# Mutating a nanobody against a probable Fe(2+)-trafficking protein

The target is a probable Fe(2+)-trafficking protein from Gammaproteobacteria: MSRTVFCRKYQRELEGLDEPPIPGALGTEIFDNVSKQAWLEWQAHQTLIINERHLSLIDPEARKFLREQMENFFSNQEIEQAEGYVPPEETPDEPPDEGSS

The starting nanobody, numbered sequentially along its chain: EVQLVESGGGLVQPGGSLTLSCAASGFPARLYTNAWYRQAPGKKRELVAGIDVLGNTDYMDSVKGRFTISRDNAKNSVYLQMNSLRAEDTAVYYCATRLLVLRGGEYEQVKLWGQGTLVTVSS

All structures here, and the effects of all mutations, are computed predictions rather than measurements.

## 1. L100->P

The CDR3 mutation L100->P is predicted to be helpful. Leucine lies against target helix residues L40, Q43 and A44, and proline keeps the first two. Elsewhere, binder R98 gains a hydrogen bond to the backbone of target P20, and the backbone of binder Y107 gains one to target Q37. Proline restricts backbone rotation, so it may hold CDR3 in a suitable shape. This design becomes the incumbent, the best so far and the base for further mutations.

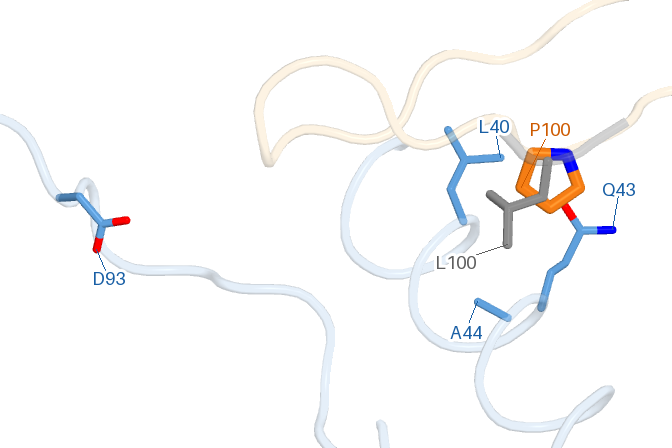
L100->P, with the old side chain in gray, the new one in orange and target L40, Q43, A44 and D93 in blue. Throughout, dashed lines are the polar contacts of just the one model drawn; the text goes by what most predictions agree on, which may be fewer bonds.

## 2. L31->Q/D58->L

L31->Q/D58->L comes out far behind in the prediction. In the incumbent, L31 of CDR1 rests on target I50, and D58 of CDR2 on target P23. The variant cannot be placed reliably on the target, so its contacts are unknown. Polar glutamine may be a poor partner for isoleucine, but either mutation could be responsible, and both are dropped.

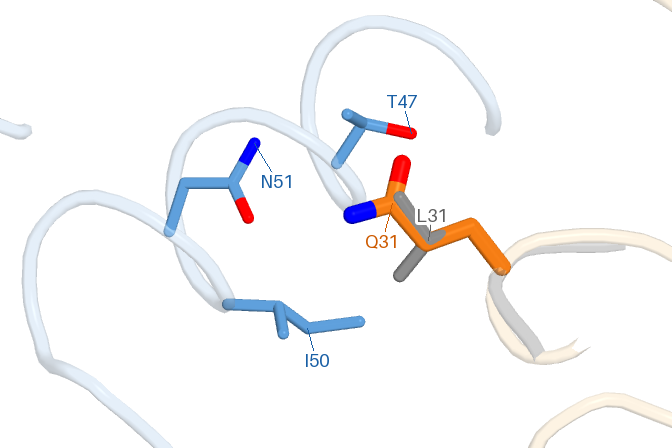
L31->Q laid onto the incumbent's pose, beside target T47, I50 and N51.

## 3. L31->N/V53->I/P100->L/E108->T

Together, L31->N/V53->I/P100->L/E108->T are predicted to be very harmful. Binder L31, V53 and P100 normally sit against target I50, Q46 and the L40 and Q43 pair, respectively, while binder E108 only grazes target L40. The set disturbs nonpolar contacts in all three CDRs, and no dependable binding arrangement emerges to show which matters most. The incumbent stays.

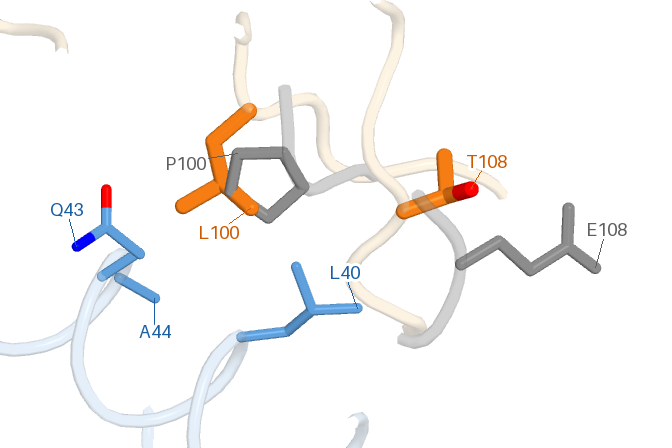
P100->L/E108->T beside target L40, Q43 and A44.

## 4. R98->K/E108->D

The CDR3 pair R98->K/E108->D falls far behind the incumbent in the prediction. Binder R98 forms a salt bridge with target E19 and hydrogen bonds to the backbone of target P20 and P21, whereas binder E108 is peripheral. Both mutations preserve charge, yet the modelled placement becomes uncertain. Altered reach or hydrogen-bond geometry is a possible cause. The pair is discarded.

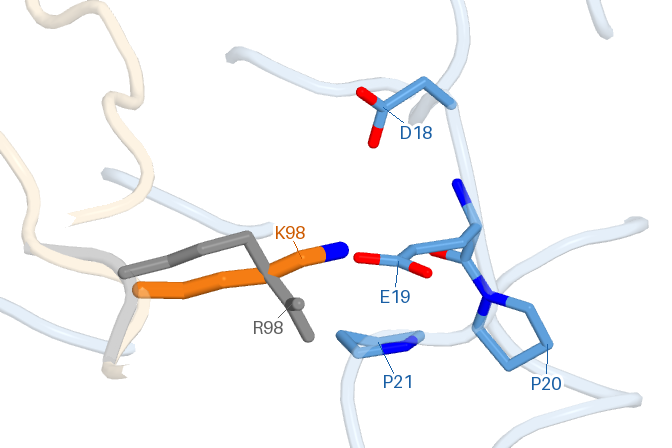
R98->K laid onto the incumbent's pose, with target D18, E19, P20 and P21.

## 5. R30->Q/G50->L/I51->V/E106->R

R30->Q/G50->L/I51->V/E106->R is predicted to be strongly harmful. In the incumbent, R30 brushes target N51 and L57, the CDR2 pair G50 and I51 brushes target P23, and CDR3's E106 leans on target Q37. Added bulk at 50 or reversed charge at 106 could be disruptive, but there is no trustworthy complex in which to check. Nothing carries forward.

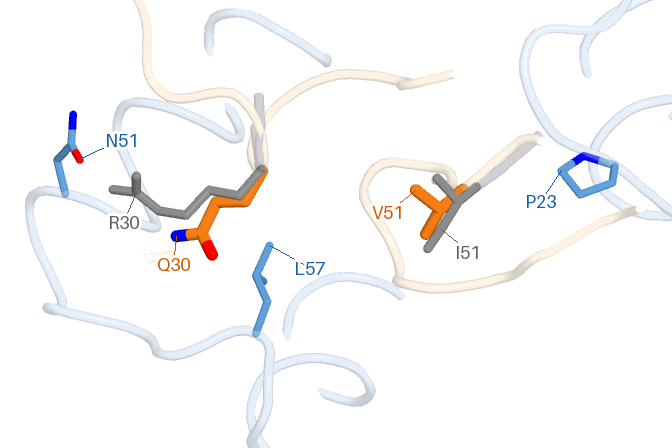
R30->Q/I51->V with target P23, N51 and L57.

## 6. G55->L/E108->D

G55->L/E108->D comes out ahead in the prediction. Glycine 55 in CDR2 has no lasting contact, whereas leucine reaches target R63, whose long side chain offers some nonpolar surface. In CDR3, position 108 exchanges a glancing touch on target L40 for a salt bridge with target K36.

Binder Y32, V53 and L54 also gain packing against target Q43, L57 and R67, respectively, while binder P100 loses target Q43. Either mutation could supply the benefit, and both enter the new incumbent.

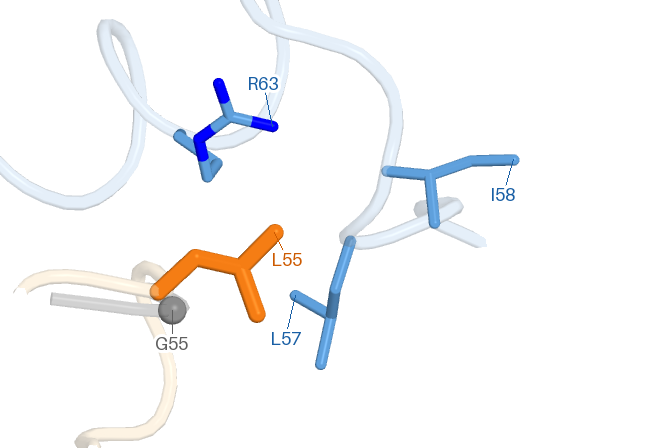
G55->L near target L57, I58 and R63.

## 7. R30->L/D52->S/V53->A/L55->V

The prediction puts R30->L/D52->S/V53->A/L55->V far behind. Binder positions 30 and 55 still meet target L57 and R63. However, serine 52 keeps target I22 without P23, and alanine 53 hardly reaches target Q46 and L57. Hydrogen bonds from binder L54, R98 and Y107 disappear too. Shrinking three CDR2 side chains together plausibly loosens the fit, and the incumbent is retained.

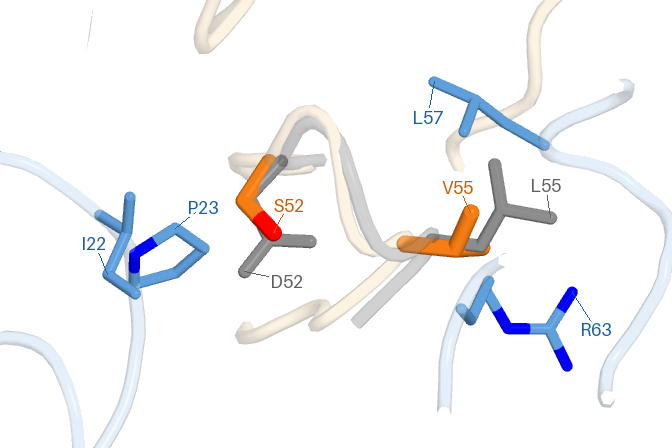
L55->V/D52->S, with the old binder laid onto the new pose, near target I22, P23, L57 and R63.

## 8. I51->Q/N56->G/R98->K/D108->I

I51->Q/N56->G/R98->K/D108->I is predicted to be helpful. Locally, little is gained. CDR2 positions 51 and 56 move their faint contact from target P23 to I22, and isoleucine 108 gives up the salt bridge to target K36. Lysine 98 preserves arginine's bonds to target E19, P20 and P21, so it is acceptable in this setting despite design 4.

The larger change is that the nanobody settles differently. Its T33 now hydrogen bonds to target Q43 instead of the P21 backbone, and its framework residues Y37 and L47 press on target E19 and I22. Binder Y32 and D52 lose packing, but binder L55 now lies among target P21, I22, L26, I30 and W39, a hydrophobic patch well suited to leucine. This rearrangement may explain the gain. All four mutations join the incumbent.

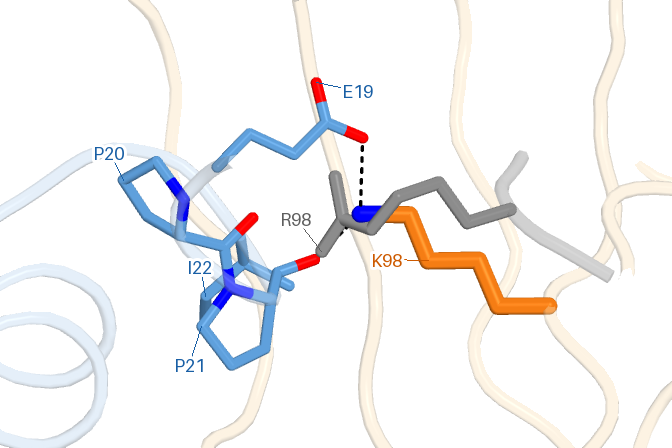
R98->K beside target E19, P20, P21 and I22.

## 9. Y32->F/L54->V

Y32->F/L54->V is predicted to be harmless, with no clear benefit. Binder residue 32 only skims target T47, with or without its hydroxyl. Valine 54 covers the same target residues as leucine, L66, R67 and M70, and binder D52 picks up target W39. A smaller hydrophobic side chain appears sufficient at 54, but the incumbent stays unchanged.

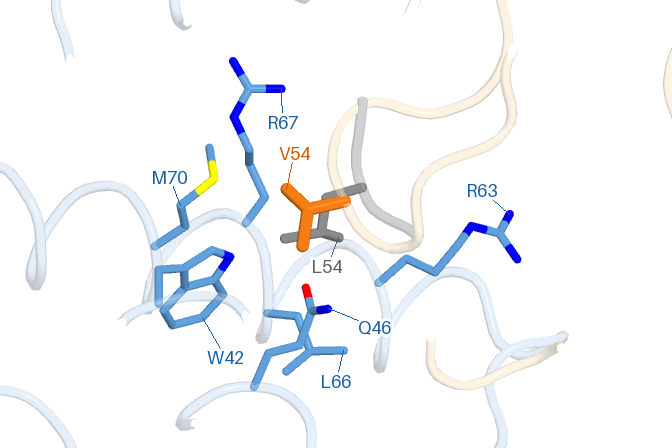
L54->V among target W42, Q46, R63, L66, R67 and M70.

## 10. Q51->I

The reversion Q51->I comes out far behind in the prediction. Neither side chain makes much contact: glutamine grazes target I22, and isoleucine target P23. Yet the nanobody shifts, its T33 returning from target Q43 to the P21 backbone, and its Y37 and L47 losing their packing on target E19 and I22. Glutamine therefore seems to support the newer orientation indirectly, perhaps by shaping CDR2, and it is kept.

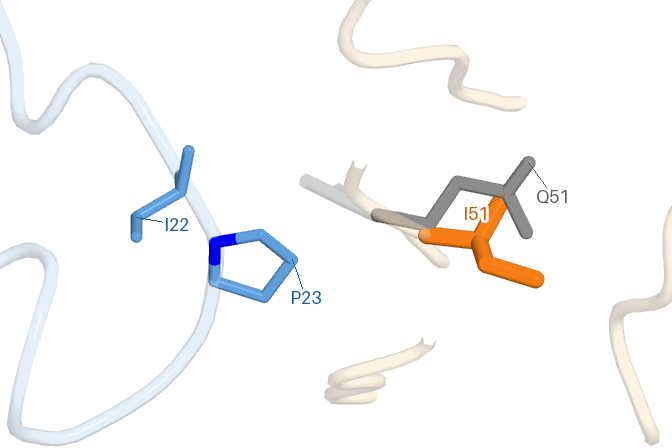
Q51->I near target I22 and P23.

## 11. R30->Y/K98->F

R30->Y/K98->F is predicted to be harmful. Tyrosine 30 makes fuller contact with target L57 than arginine does. Phenylalanine 98, lacking charge and side-chain donors, forfeits the salt bridge to target E19 and the hydrogen bonds to the P20 and P21 backbone. Binder L55 also slips off target P21. The polar losses probably outweigh the added packing, and neither mutation is kept.

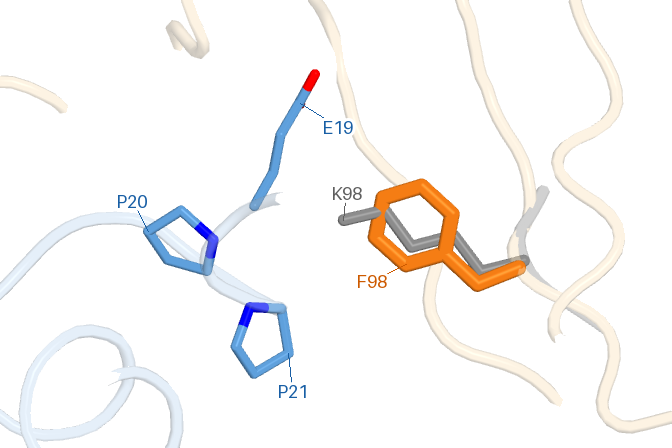
K98->F beside target E19, P20 and P21.

## 12. K111->N

K111->N, in CDR3, comes out about level in the prediction. Asparagine replaces a salt bridge to target E19 with a marginal contact, and binder L55 loses target P21. The bridge appears dispensable, perhaps because binder K98 and Y37 already engage the same carboxylate. With nothing gained, the incumbent keeps its lysine.

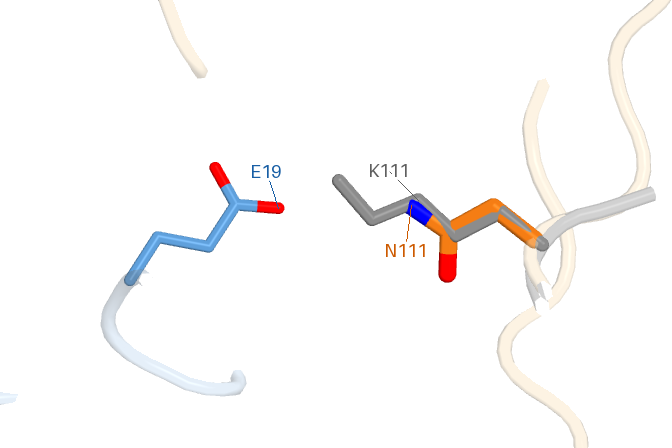
K111->N beside target E19.

## 13. G50->Y

G50->Y is predicted to be highly harmful. This glycine, at the start of CDR2, lies just within reach of target I22 and P23. Tyrosine packs against that proline, but the nanobody moves. CDR1 gains contacts with target T47 and N51, while binder T33 and Y37 lose their hydrogen bonds to target Q43 and E19. The incumbent's orientation probably leaves no room for a ring here, and glycine stays.

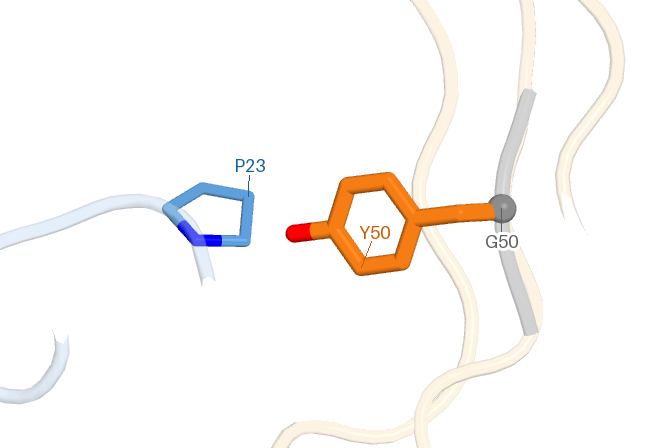
G50->Y near target P23, with the old binder laid onto the new pose.

## 14. A29->F

With A29->F, the design comes out behind in the prediction. Neither alanine nor phenylalanine at this CDR1 position touches the target consistently, so the contacts do not explain the result. The incumbent keeps alanine.

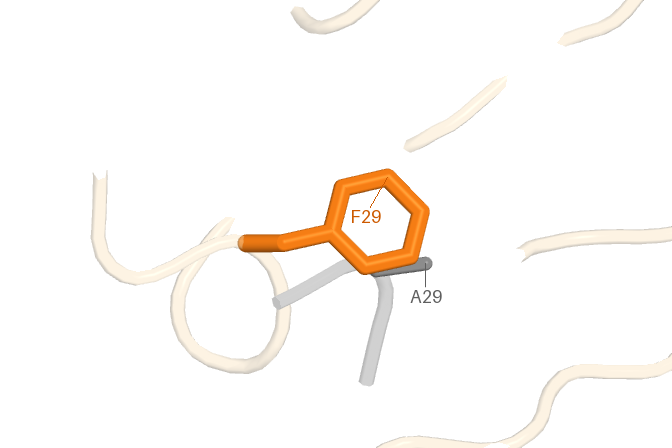
A29->F, with no target residue close enough to be drawn.

## 15. G56->Q/P100->L/E106->Y/Q109->E

G56->Q/P100->L/E106->Y/Q109->E lands far behind in the prediction. Binder G56 and E106 only brush target I22 and Q37, but binder P100 and Q109 both cover target L40. The variant finds no convincing placement. It may suffer from losing glycine's flexibility or proline's constraint, or from putting a charge beside a target leucine. These effects cannot be separated, and the set is dropped.

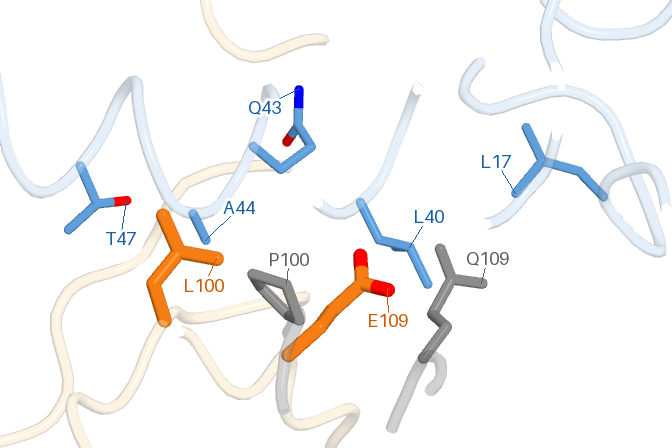
P100->L/Q109->E laid onto the incumbent's pose, with target L17, L40, Q43, A44 and T47.

## 16. L55->G

The reversion L55->G is predicted to be very harmful. Leucine occupies the patch formed by target P21, I22, L26, I30 and W39, whereas glycine is left with a faint touch on target R63. The nanobody shifts much as in design 10: its T33 returns to the target P21 backbone, and its Y37 and L47 lose packing. This single mutation suggests that leucine anchors the newer orientation, and the incumbent retains it.

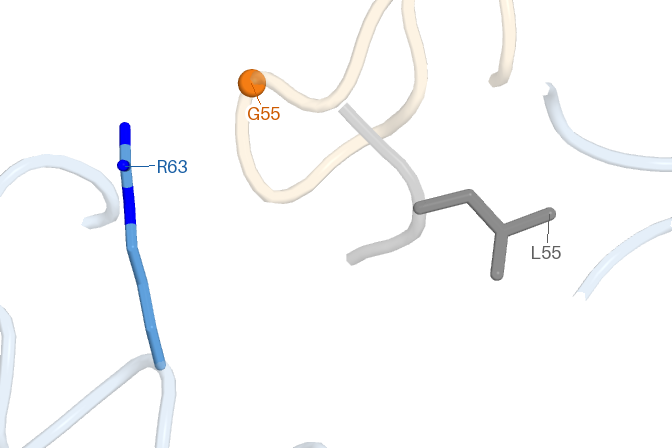
L55->G near target R63, with the old binder laid onto the new pose.

## 17. T33->I/K98->Q/E106->Y/Q109->E

In the prediction, T33->I/K98->Q/E106->Y/Q109->E comes out far behind. The nanobody moves, and none of the new residues holds a contact. Isoleucine 33 has no hydroxyl for target Q43, neutral glutamine 98 cannot form a salt bridge with target E19, and glutamate 109 leaves target L40. Removing several attachments at once is the likely problem. The incumbent stands.

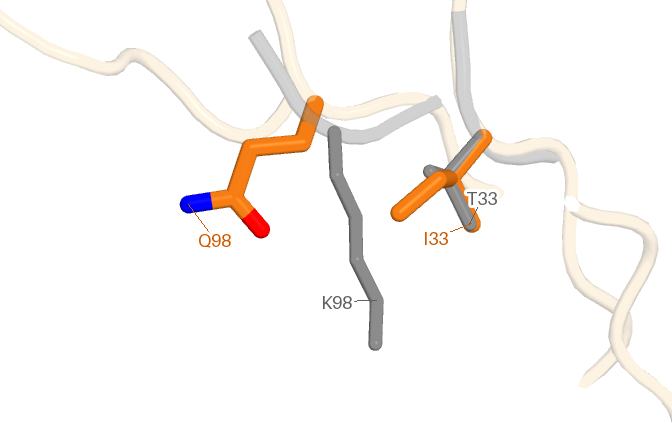
K98->Q/T33->I, with the old binder laid onto the new pose and no target residue near enough to draw.

## 18. P100->L

On its own, P100->L is predicted to be strongly harmful. Both side chains lie against target L40, Q43 and A44, so the difference shows elsewhere. Binder Y107 loses its backbone hydrogen bond to target Q37 and its packing on target L40, and binder T33 loses its bond to target Q43, although binder L55 gains target M70. As in design 1, proline seems to position its neighbours, and it stays.

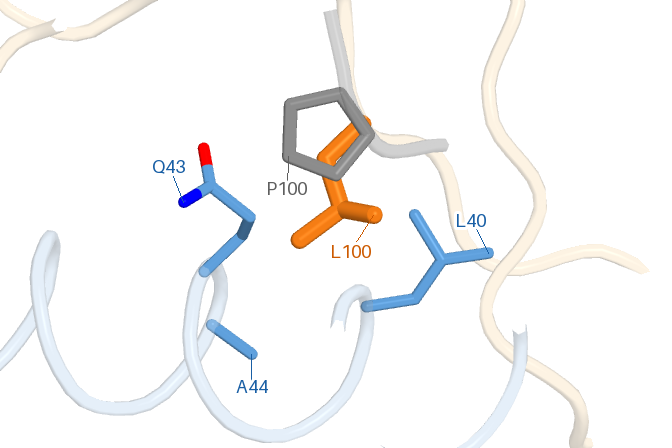
P100->L beside target L40, Q43 and A44.

## What the predictions favor

The best design overall is design 8, which comes out far ahead of the start in the prediction and carries I51->Q/G55->L/N56->G/R98->K/L100->P/E108->I.

Its sequence: EVQLVESGGGLVQPGGSLTLSCAASGFPARLYTNAWYRQAPGKKRELVAGQDVLLGTDYMDSVKGRFTISRDNAKNSVYLQMNSLRAEDTAVYYCATKLPVLRGGEYIQVKLWGQGTLVTVSS

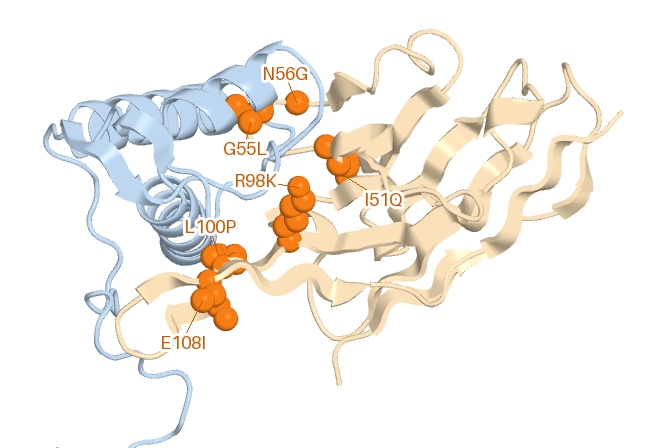
The final complex, with the target in pale blue, the binder in pale orange and side chains that differ from the start as orange spheres.

In CDR2, the predictions favor leucine at 55 for the hydrophobic patch around target I22 and W39, supported by glutamine at 51 and a compact glycine at 50. Binder V53 meets target Q46 and L57, and either leucine or valine at 54 appears to suit target L66, R67 and M70. In CDR3, they favor proline at 100, which covers the helix around target L40 together with binder Y107 and Q109.

The target loop from E19 to P21 appears to want a positively charged hydrogen-bond donor at binder position 98, while the charge at 111 looks optional. The favored arrangement also uses the hydroxyls of binder T33 and Y37 for target Q43 and E19, and the nonpolar binder residues L31 and L47 for target I50 and I22. Binder G56 and I108 are carried along without separate evidence of benefit.

The predictions argue against aromatic bulk at binder positions 29 and 50, against uncharged residues at 98 (tried only in combinations), and against restoring the starting residues at 51, 55 or 100.